The target is a four helix bundle protein from Veillonellaceae.

Target sequence: MDHKDLIVWQKAILLTQVIYSLTKQFPRDEVFGLTNQIRRAVISVPSNIAEGFNRGSDKEFIYFLKVAKGSAAEVETQLIISKKLNYINDDDVKPALDLYNEIVRMLGTLIIKIEKKLERKADL

Starting nanobody, numbered sequentially along the chain: QVQLQESGGGSVQAGGSLRLSCVASGSILSILLTDWYRQAPGKQRELVAGIFSNGIISYGDFVKGRFTISRDNAKNTVYLQMDSLKPEDTAVYYCAAFIRLPSGLILKYWGHGTQVTVSS

Computed backbone of the complex, before any changes:
């Protein structure tokens, strides 16, 4: 199984595409500011999923999934900031927020599934 | 300007089959992900199946091999073949898609829903 087979990774890649398309409308003076920051944060989401998957241990996978979840929360915060600064409107931000919510839910479910697997091994 | 239209819903007896269609129309550069969701009365909307532009497919756990998602790119149409239907599959089924517009912006669109009713 490859990390590219993980649905949460595929959705994180899609979120990255959505964020890049959305941030093209940000003011040019944000290129080294908010635009750069949100793009770095969103890339970290699929990157940390892939890294945790490929480290080969369940404990490391949980760790990197939690880091990915943190990066996703950073993206959400920066989207809220972008909306409050009137760089984007509600209709344009909604697809990114919907995808964020799905990703966080999937990461949470995956973390719990792996934690239960580790608990069963400890009971043996 | 972009619209998603579901079709193929209806009433069927338990054990039966239905094929849902989701047709995308309007000014579309590309479709990145098409999902099927369902919502029964009093329940939260849940993901049924999804198909990414690269062909990766996902299914909700409750599907258990009974449903198949597929795509015809020439027609901008995504299908949900539903077999071995159960009364608990009764719901309104919605398609949703992430679509890149000619401007380059990626937005999410929803269809209006199609009713599926499975009687015992």
């Amino acid at each position: 199984m490859d990390h590219k087979d993980l649905i949460v990774w595929q959705k994180a890649i899609l979120l990255t595409q959505v964020i890049y398309s959305l941030t093209k409308q940000f003011p040019r003076d944000e290129v080294f500011g908010l635009t750069n920051q949100i793009r770095r944060a969103v890339i970290s989401v699929p990157s940390n999923i892939a890294e945790g998957f490929n480290r080969g241990s369940d404990k490391e996978f949980i760790y990197f999934l939690k880091v990915a979840k943190g990066s996703a929360a950073e993206v959400e915060t920066q989207l809220i900031i972008s909306k409050k600064l009137n760089y984007i409107n509600d209709d344009d931000v909604k697809p990114a927020l919907d995808l964020y919510n799905e990703i966080v839910r999937m990461l949470g479910t995956l973390i719990i599934k792996i934690e239960k697997k580790l608990e069963r091994k400890a009971d043996l | 300007q972009v619209q998603l239209q579901e079709s193929g819903g209806g009433s069927v007896q338990a054990g039966g089959s239905l094929r849902l269609s989701c047709v995308a129309s309007g000014s579309i550069l590309s479709i990145l992900l098409t999902d099927w969701y369902r919502q029964a009365p009093g329940k939260q909307r849940e993901l049924v199946a999804g198909i990414f532009s690269n062909g990766i497919i996902s299914y909700g756990d409750f599907v258990k091999g009974r449903f198949t998602i597929s795509r015809d790119n020439a027609k901008n149409t995504v299908y949900l073949q539903m077999d071995s239907l159960k009364p608990e599959d009764t719901a309104v089924y919605y398609c949703a898609a992430f679509i890149r517009l000619p401007s380059g912006l990626i937005l999410k669109y929803w269809g209006h829903g199609t009713q599926v009713t499975v009687s015992s």

All structures and outcomes here are model predictions, not experimental results.

The first trial makes the binder mutations Ser58Asp and Phe98Tyr, and the predicted effect is that binding gets much weaker. In the starting design, Ser58 in CDR2 rests on target Ile7, and Phe98 in CDR3 lies against target Leu14, Pro95 and Leu99. Both mutations add polarity beside nonpolar side chains, but the variant cannot be placed reliably, so the cause stays open. The starting sequence remains the working design.

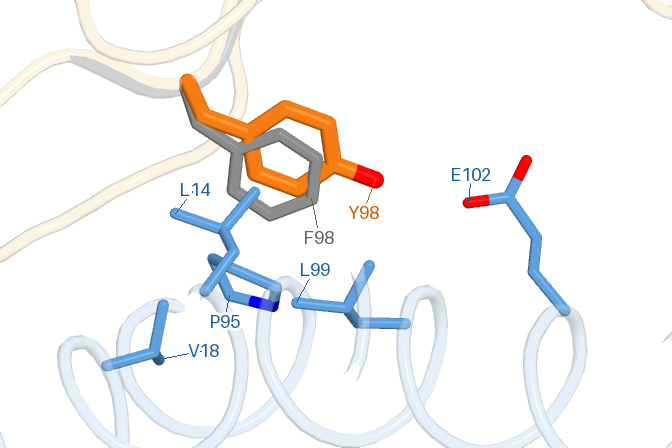
Phe98Tyr laid onto the earlier pose, with the old side chain gray, the new one orange, and target Leu14, Val18, Pro95, Leu99 and Glu102 blue. Dashes in these pictures mark polar contacts in a single prediction; the description keeps to bonds found in a majority of the models.

Within the binder, Asn54Asp with Gly104Phe sharply decreases predicted affinity. Position 54 in CDR2 hydrogen-bonds to target Gln10 before and after, and position 104 in CDR3 still only grazes target Ser21. The contacts do not explain the loss, though the new charge or the removal of a flexible loop glycine might.

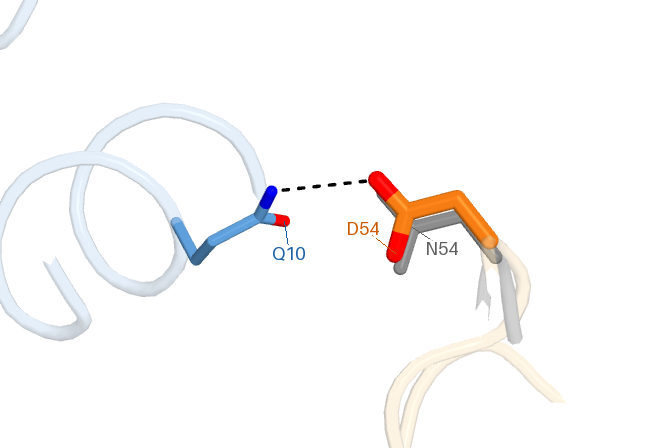
Asn54Asp beside target Gln10.

Bearing Ile56Phe and Ser58Glu in CDR2, the binder is predicted to bind far less strongly. Ile56 lies against target Gln10, whereas Phe56 finds no lasting partner. Position 58 leaves target Ile7 and forms a salt bridge with target Arg28 in a different pose, which suggests that the original arrangement accommodates this pair poorly.

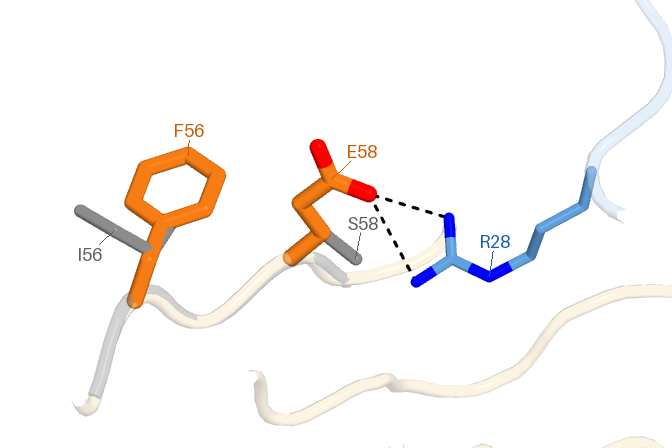
Ile56Phe and Ser58Glu with target Arg28, the old binder laid onto the new pose.

Modelled binding by the Leu32Glu and Asn54Gln variant trails that of the working design. Glu32 in CDR1 keeps the leucine's contact with target Leu14 and adds a hydrogen bond to target Gln17, while Gln54 retains the bond to target Gln10. The added bond may not repay the cost of drawing a carboxylate out of water and setting it beside a leucine.

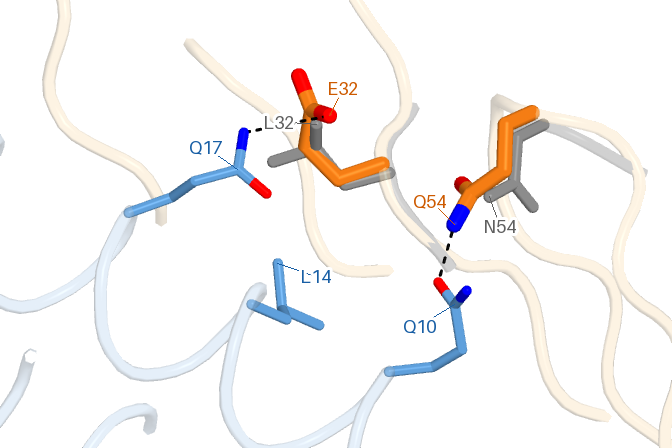
Leu32Glu and Asn54Gln with target Gln10, Leu14 and Gln17.

Judged against the working design, Leu29Ser with Leu107Ala confers improved predicted binding. Position 29 in CDR1 has no stable contact with the target in either form. In CDR3, Leu107 rests on target Asp92, while the shorter alanine only brushes target Pro95. The contacts offer no clear reason for the gain, and neither mutation can be credited alone. Both enter the working design.

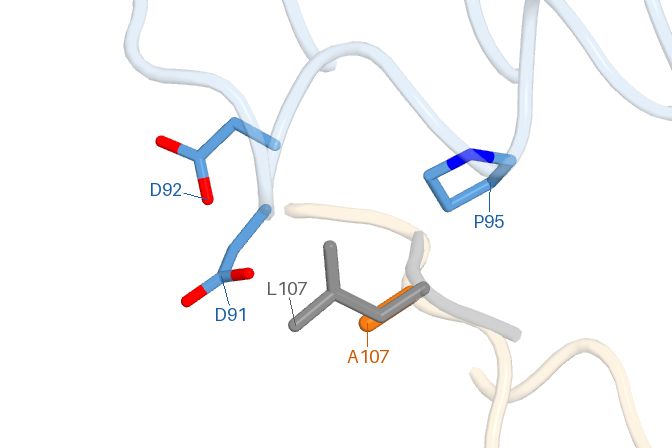
Leu107Ala near target Asp91, Asp92 and Pro95.

The expected effect of Phe52Met and Ile57Leu in CDR2 is that binding gets weaker. Phe52 covers target Gln10 and Lys11, but methionine keeps only Gln10, and position 57 stays marginal to target Ile7. Target Lys11 also gains a contact with binder Leu33 and loses its salt bridge to binder Asp35. A flat ring may cover these long target side chains better than a flexible methionine does.

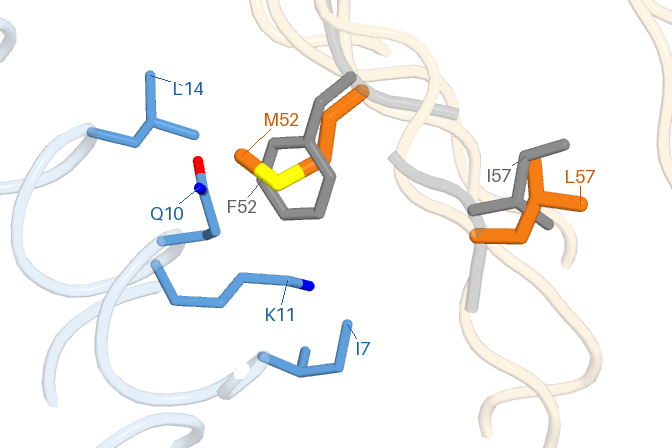
Phe52Met and Ile57Leu with target Ile7, Gln10, Lys11 and Leu14.

The Leu32Val and Leu105Thr mutations greatly decrease the binder's computed affinity. Val32 still meets target Leu14, but Thr105 in CDR3 gives up target Leu22 and merely skims Ser21. Binder Ile106 stops packing against that serine, while binder Phe98 reaches target Val18 and binder Arg100 hydrogen-bonds to target Gln17. Lost hydrophobic cover over Leu22 is a plausible cost.

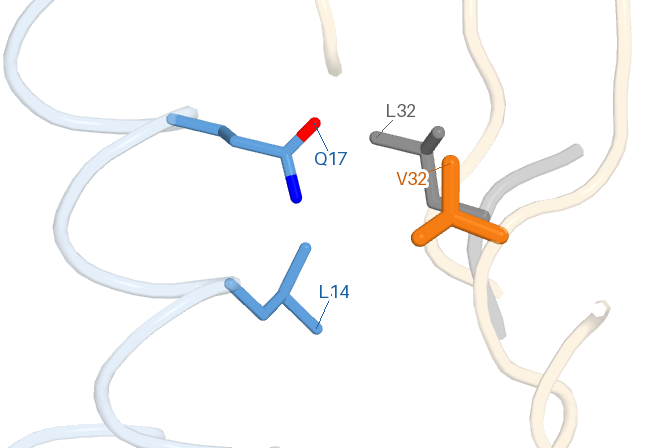
Leu32Val beside target Leu14 and Gln17.

With Ile56Leu and Ser58Thr, the binder is expected to bind less strongly. Leu56 keeps target Gln10 and also reaches target Ile7, on which Thr58 sits as the serine did. No contact is lost to account for the decline, although both mutations alter branching next to the backbone and could disturb the fit of CDR2.

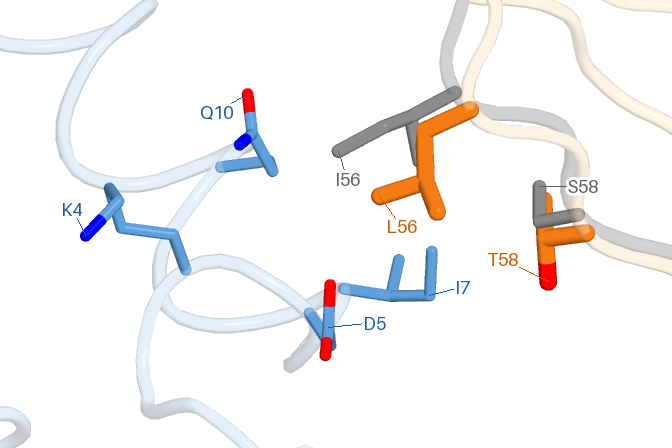
Ile56Leu and Ser58Thr with target Lys4, Asp5, Ile7 and Gln10.

Predicted binding by the Phe52Asp and Phe98Trp variant falls far behind that of the working design. Asp52 loses the ring's hold on target Gln10 and Lys11, while Trp98 keeps target Leu14, Pro95 and Leu99 and adds Val18. Binder Leu33 and Leu47 gain target Lys11 and Ile7, respectively, and binder Asp61 forms a salt bridge with target Lys113. However, the hydrogen bonds from binder Asn54 to target Gln10 and from the binder's Ile106 backbone to target Ser21 disappear, as does binder Leu105's contact with target Leu22. Removing one ring and enlarging another seems to unsettle both loops.

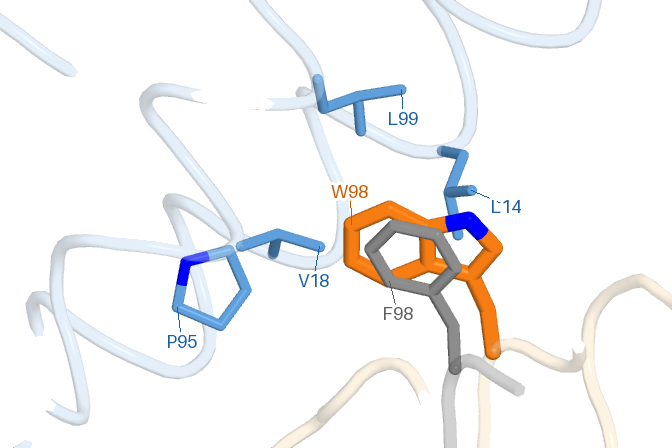
Phe98Trp among target Leu14, Val18, Pro95 and Leu99.

Relative to the working design, Ile28Phe with Phe98Ile confers greatly diminished binding in the model. Position 28 in CDR1 has no steady partner on the target either way. Ile98 holds target Leu14 and Leu99 but loses Pro95, and binder Leu105 leaves target Leu22, although binder Arg100 gains a hydrogen bond to target Gln17. Isoleucine may be too short to span the patch that the ring covers.

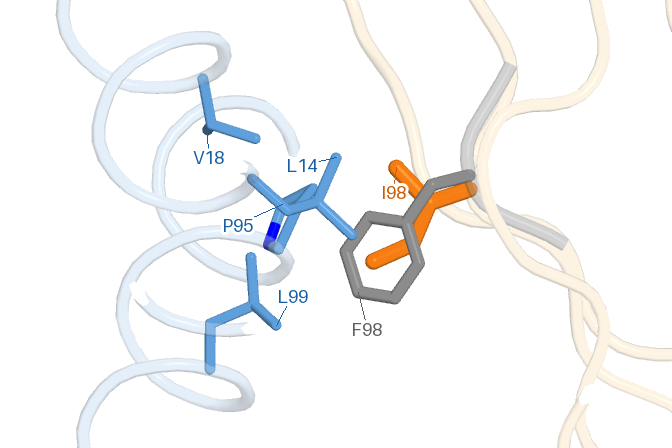
Phe98Ile among target Leu14, Val18, Pro95 and Leu99.

The next trial pairs Leu33Phe with Phe98Ile, and the predicted effect is that binding gets weaker. Phe33 in CDR1 adds target Lys11 to its Leu14 contact, but Ile98 retains only Leu14. Binder Asp35, Leu105 and Ile106 lose target Lys11, Leu22 and Val18, respectively, and binder Arg100 again bonds to target Gln17. The recurring loss of CDR3 contacts points toward Ile98, though it is never tested alone.

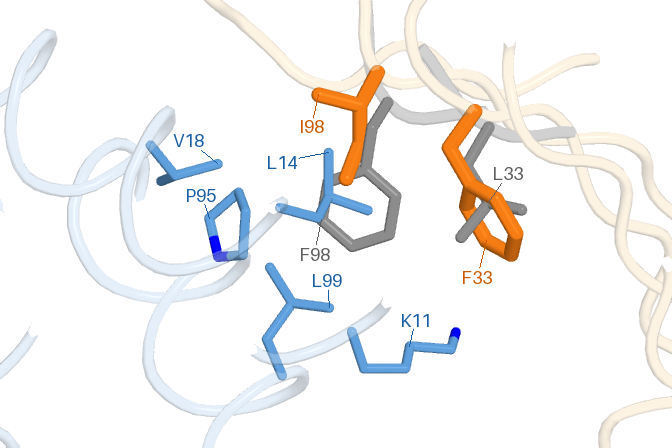
Phe98Ile and Leu33Phe with target Lys11, Leu14, Val18, Pro95 and Leu99.

Within the binder, Leu32Phe with Gly104Asp steeply decreases predicted affinity. In the working design, Leu32 sits on target Leu14 and Gly104 lightly touches target Ser21. The variant has no dependable pose, so crowding by the ring and loop strain from replacing glycine are only possibilities.

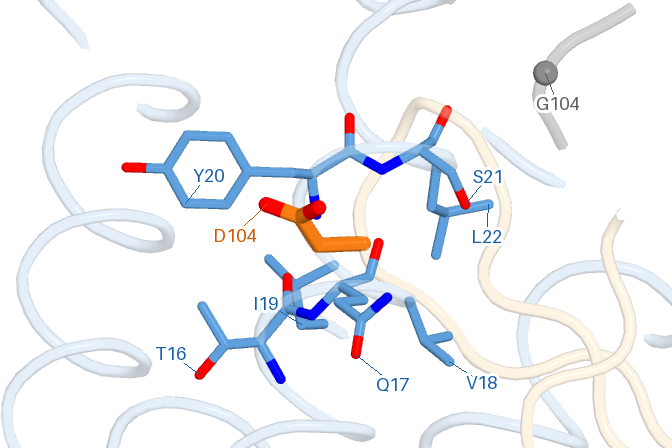
Gly104Asp laid onto the earlier pose, beside target residues Thr16 through Leu22.

Bearing Leu105Phe and Ile106Tyr, the binder is expected to bind much less strongly. Leu105 ordinarily meets target Leu22, while Ile106 nestles among target Gln17, Val18 and Ser21 and hydrogen-bonds to that serine through its backbone. Aromatic rings may be too bulky where the loop runs so close to the helix, but no trustworthy pose is available to show it.

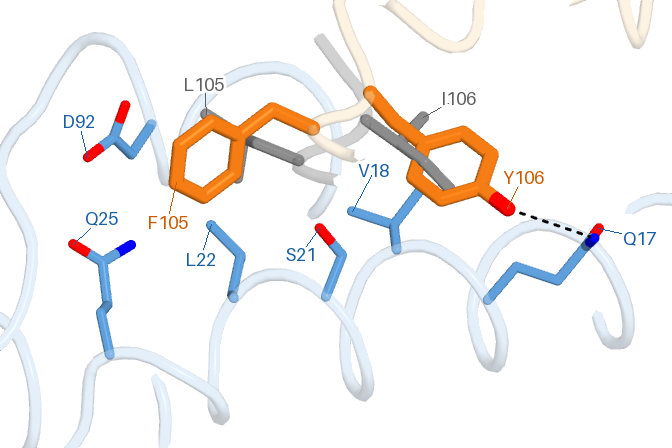
Ile106Tyr and Leu105Phe with target Gln17, Val18, Ser21, Leu22, Gln25 and Asp92.

Computed binding by the Leu32Gln and Ile106Ser variant trails that of the working design by a wide margin. Polar side chains replace the hydrocarbon ones that cover target Leu14 and Val18, and serine is also much smaller than isoleucine. Lost hydrophobic packing is a reasonable inference, although the variant's placement is too uncertain to yield contacts.

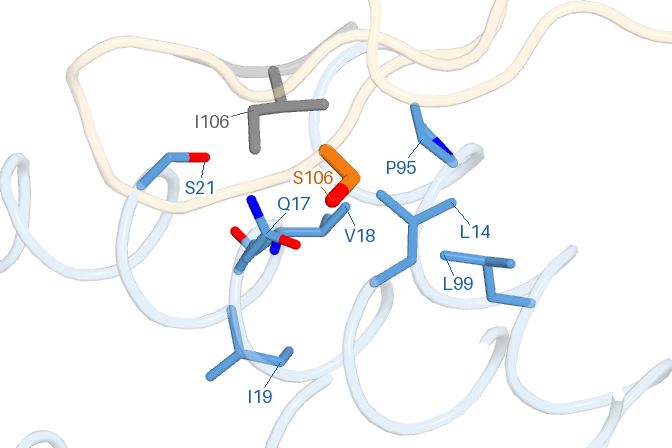
Ile106Ser laid onto the earlier pose, with target Leu14, Gln17, Val18, Ser21 and nearby residues.

Judged against the working design, Asp35Asn with Ser58Asn confers improved predicted binding. Asp35 in CDR1 forms a salt bridge with target Lys11, which the neutral Asn35 scarcely reaches, and Asn58 rests on target Ile7 as serine did. The contacts do not reveal the source of the gain, but the salt bridge appears dispensable here. Both mutations join the working design.

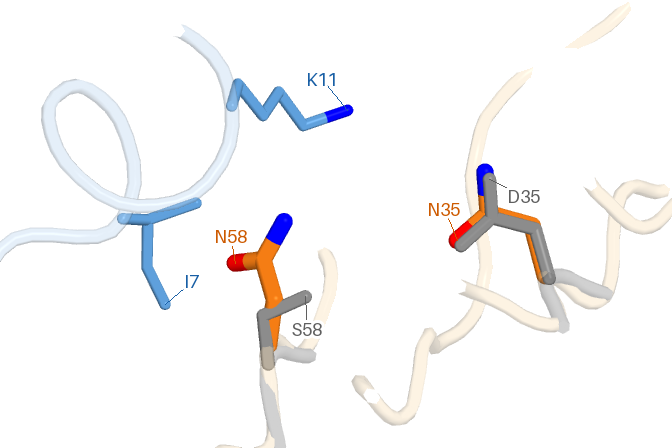
Ser58Asn and Asp35Asn with target Ile7 and Lys11.

The expected effect of Phe98Val and Ile106Trp is that binding gets far weaker. Valine removes the ring that spans target Leu14, Pro95 and Leu99, while tryptophan adds bulk where isoleucine fits against target Gln17, Val18 and Ser21. One site may be underfilled and the other crowded, but the model settles on no convincing pose.

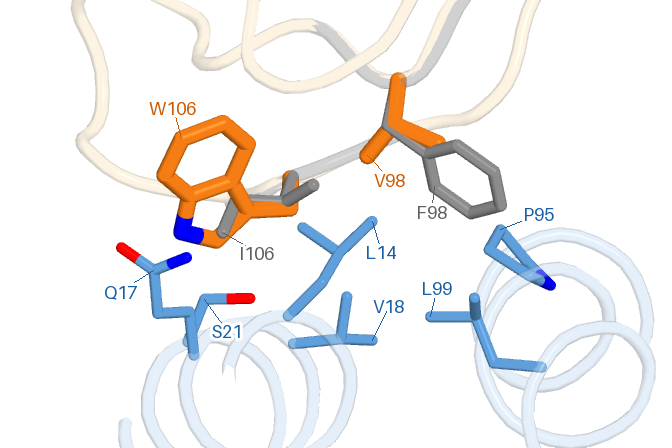
Ile106Trp and Phe98Val laid onto the earlier pose, with target Leu14, Gln17, Val18, Ser21, Pro95 and Leu99.

Together, Asn58Phe and Lys108Asn do not appreciably alter the binder's predicted affinity. Phe58 keeps target Ile7 and adds Lys11, while binder Phe52 loses its contact with Ile7. Asn108 in CDR3 stays against target Pro95 but lacks the lysine's salt bridge to target Asp98. The effects may cancel, or both may be small. Neither mutation is carried forward.

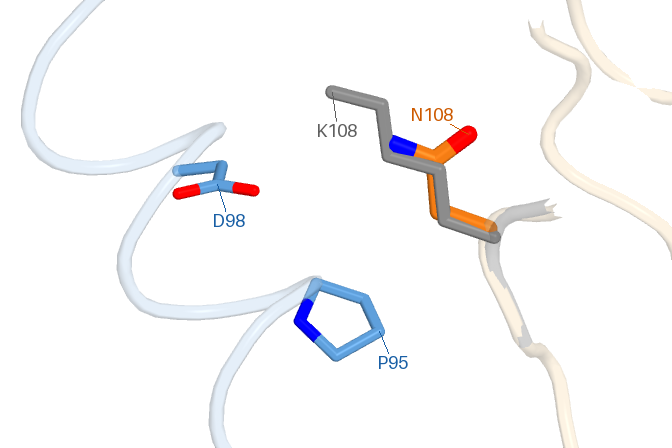
Lys108Asn beside target Pro95 and Asp98.

Bearing Phe98Tyr and Ala107Leu, the binder is predicted to bind more strongly. Tyr98 preserves the ring's contacts with target Leu14, Pro95 and Leu99, and the restored Leu107 lies against target Asp92, where alanine only brushed Pro95. Both are kept, although their shares of the gain are unknown. The result hints that Ser58Asp was the liability in the first trial and that Leu29Ser was the useful partner of Leu107Ala, but the backgrounds differ.

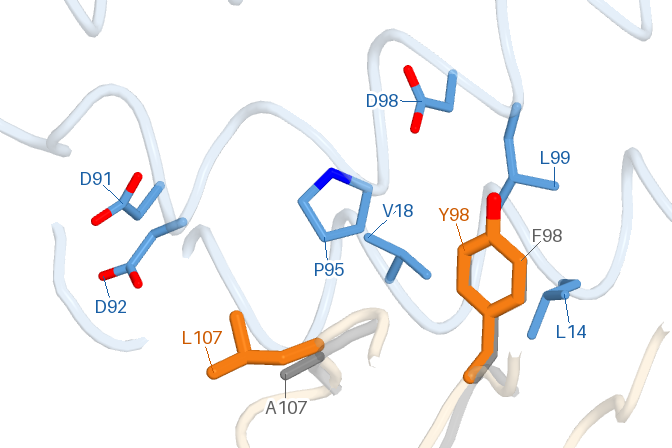
Phe98Tyr and Ala107Leu with target Leu14, Val18, Asp91, Asp92, Pro95, Asp98 and Leu99.

This working design is the best overall. It differs from the start by Leu29Ser, Asp35Asn, Ser58Asn and Phe98Tyr, has a confidently modelled interface, and is predicted to bind far better than the starting nanobody.

Final sequence: QVQLQESGGGSVQAGGSLRLSCVASGSISSILLTNWYRQAPGKQRELVAGIFSNGIINYGDFVKGRFTISRDNAKNTVYLQMDSLKPEDTAVYYCAAYIRLPSGLILKYWGHGTQVTVSS

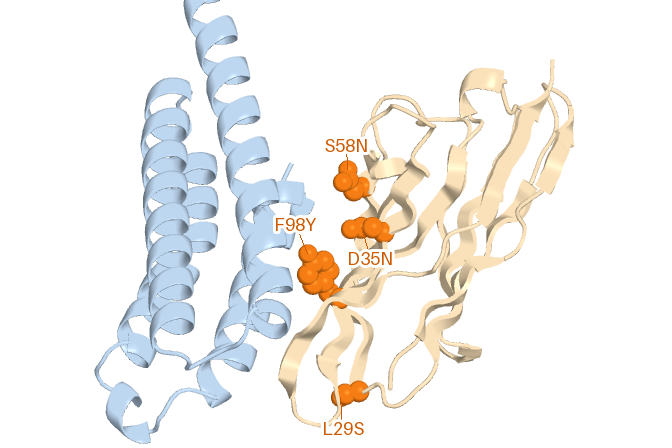
The final complex, with the target pale blue, the binder pale orange and the side chains that differ from the start as orange spheres.

The predictions favor a binder that covers the target's exposed nonpolar helix surface with side chains of closely matched size. Because every trial changes a pair of residues, the preferences at single positions are inferences. In CDR3, they favor phenylalanine or tyrosine at 98 across target Leu14, Pro95 and Leu99, leucine at 105 on target Leu22, and isoleucine at 106 against target Gln17 and Val18, with its backbone bonded to Ser21. Binder Leu107 and Lys108 add contacts with target Asp92, Pro95 and Asp98, but appear more tolerant of change.

In the other loops, the favored binder keeps Leu32 and Leu33 on target Leu14, Phe52 across target Ile7, Gln10 and Lys11, and Asn54 and Ile56 at target Gln10. It pairs a neutral asparagine at 35 with another at 58, beside target Ile7, and carries serine at the noncontacting position 29.

The predictions disfavor variants with acidic residues at binder positions 32, 52, 54 or 58, with isoleucine, valine or tryptophan at 98, with aromatic or small polar residues at 105 or 106, or with Gly104 replaced. New hydrogen bonds and salt bridges repeatedly appear in variants with weaker predicted binding, so they are a poor reason to give up the existing hydrophobic fit.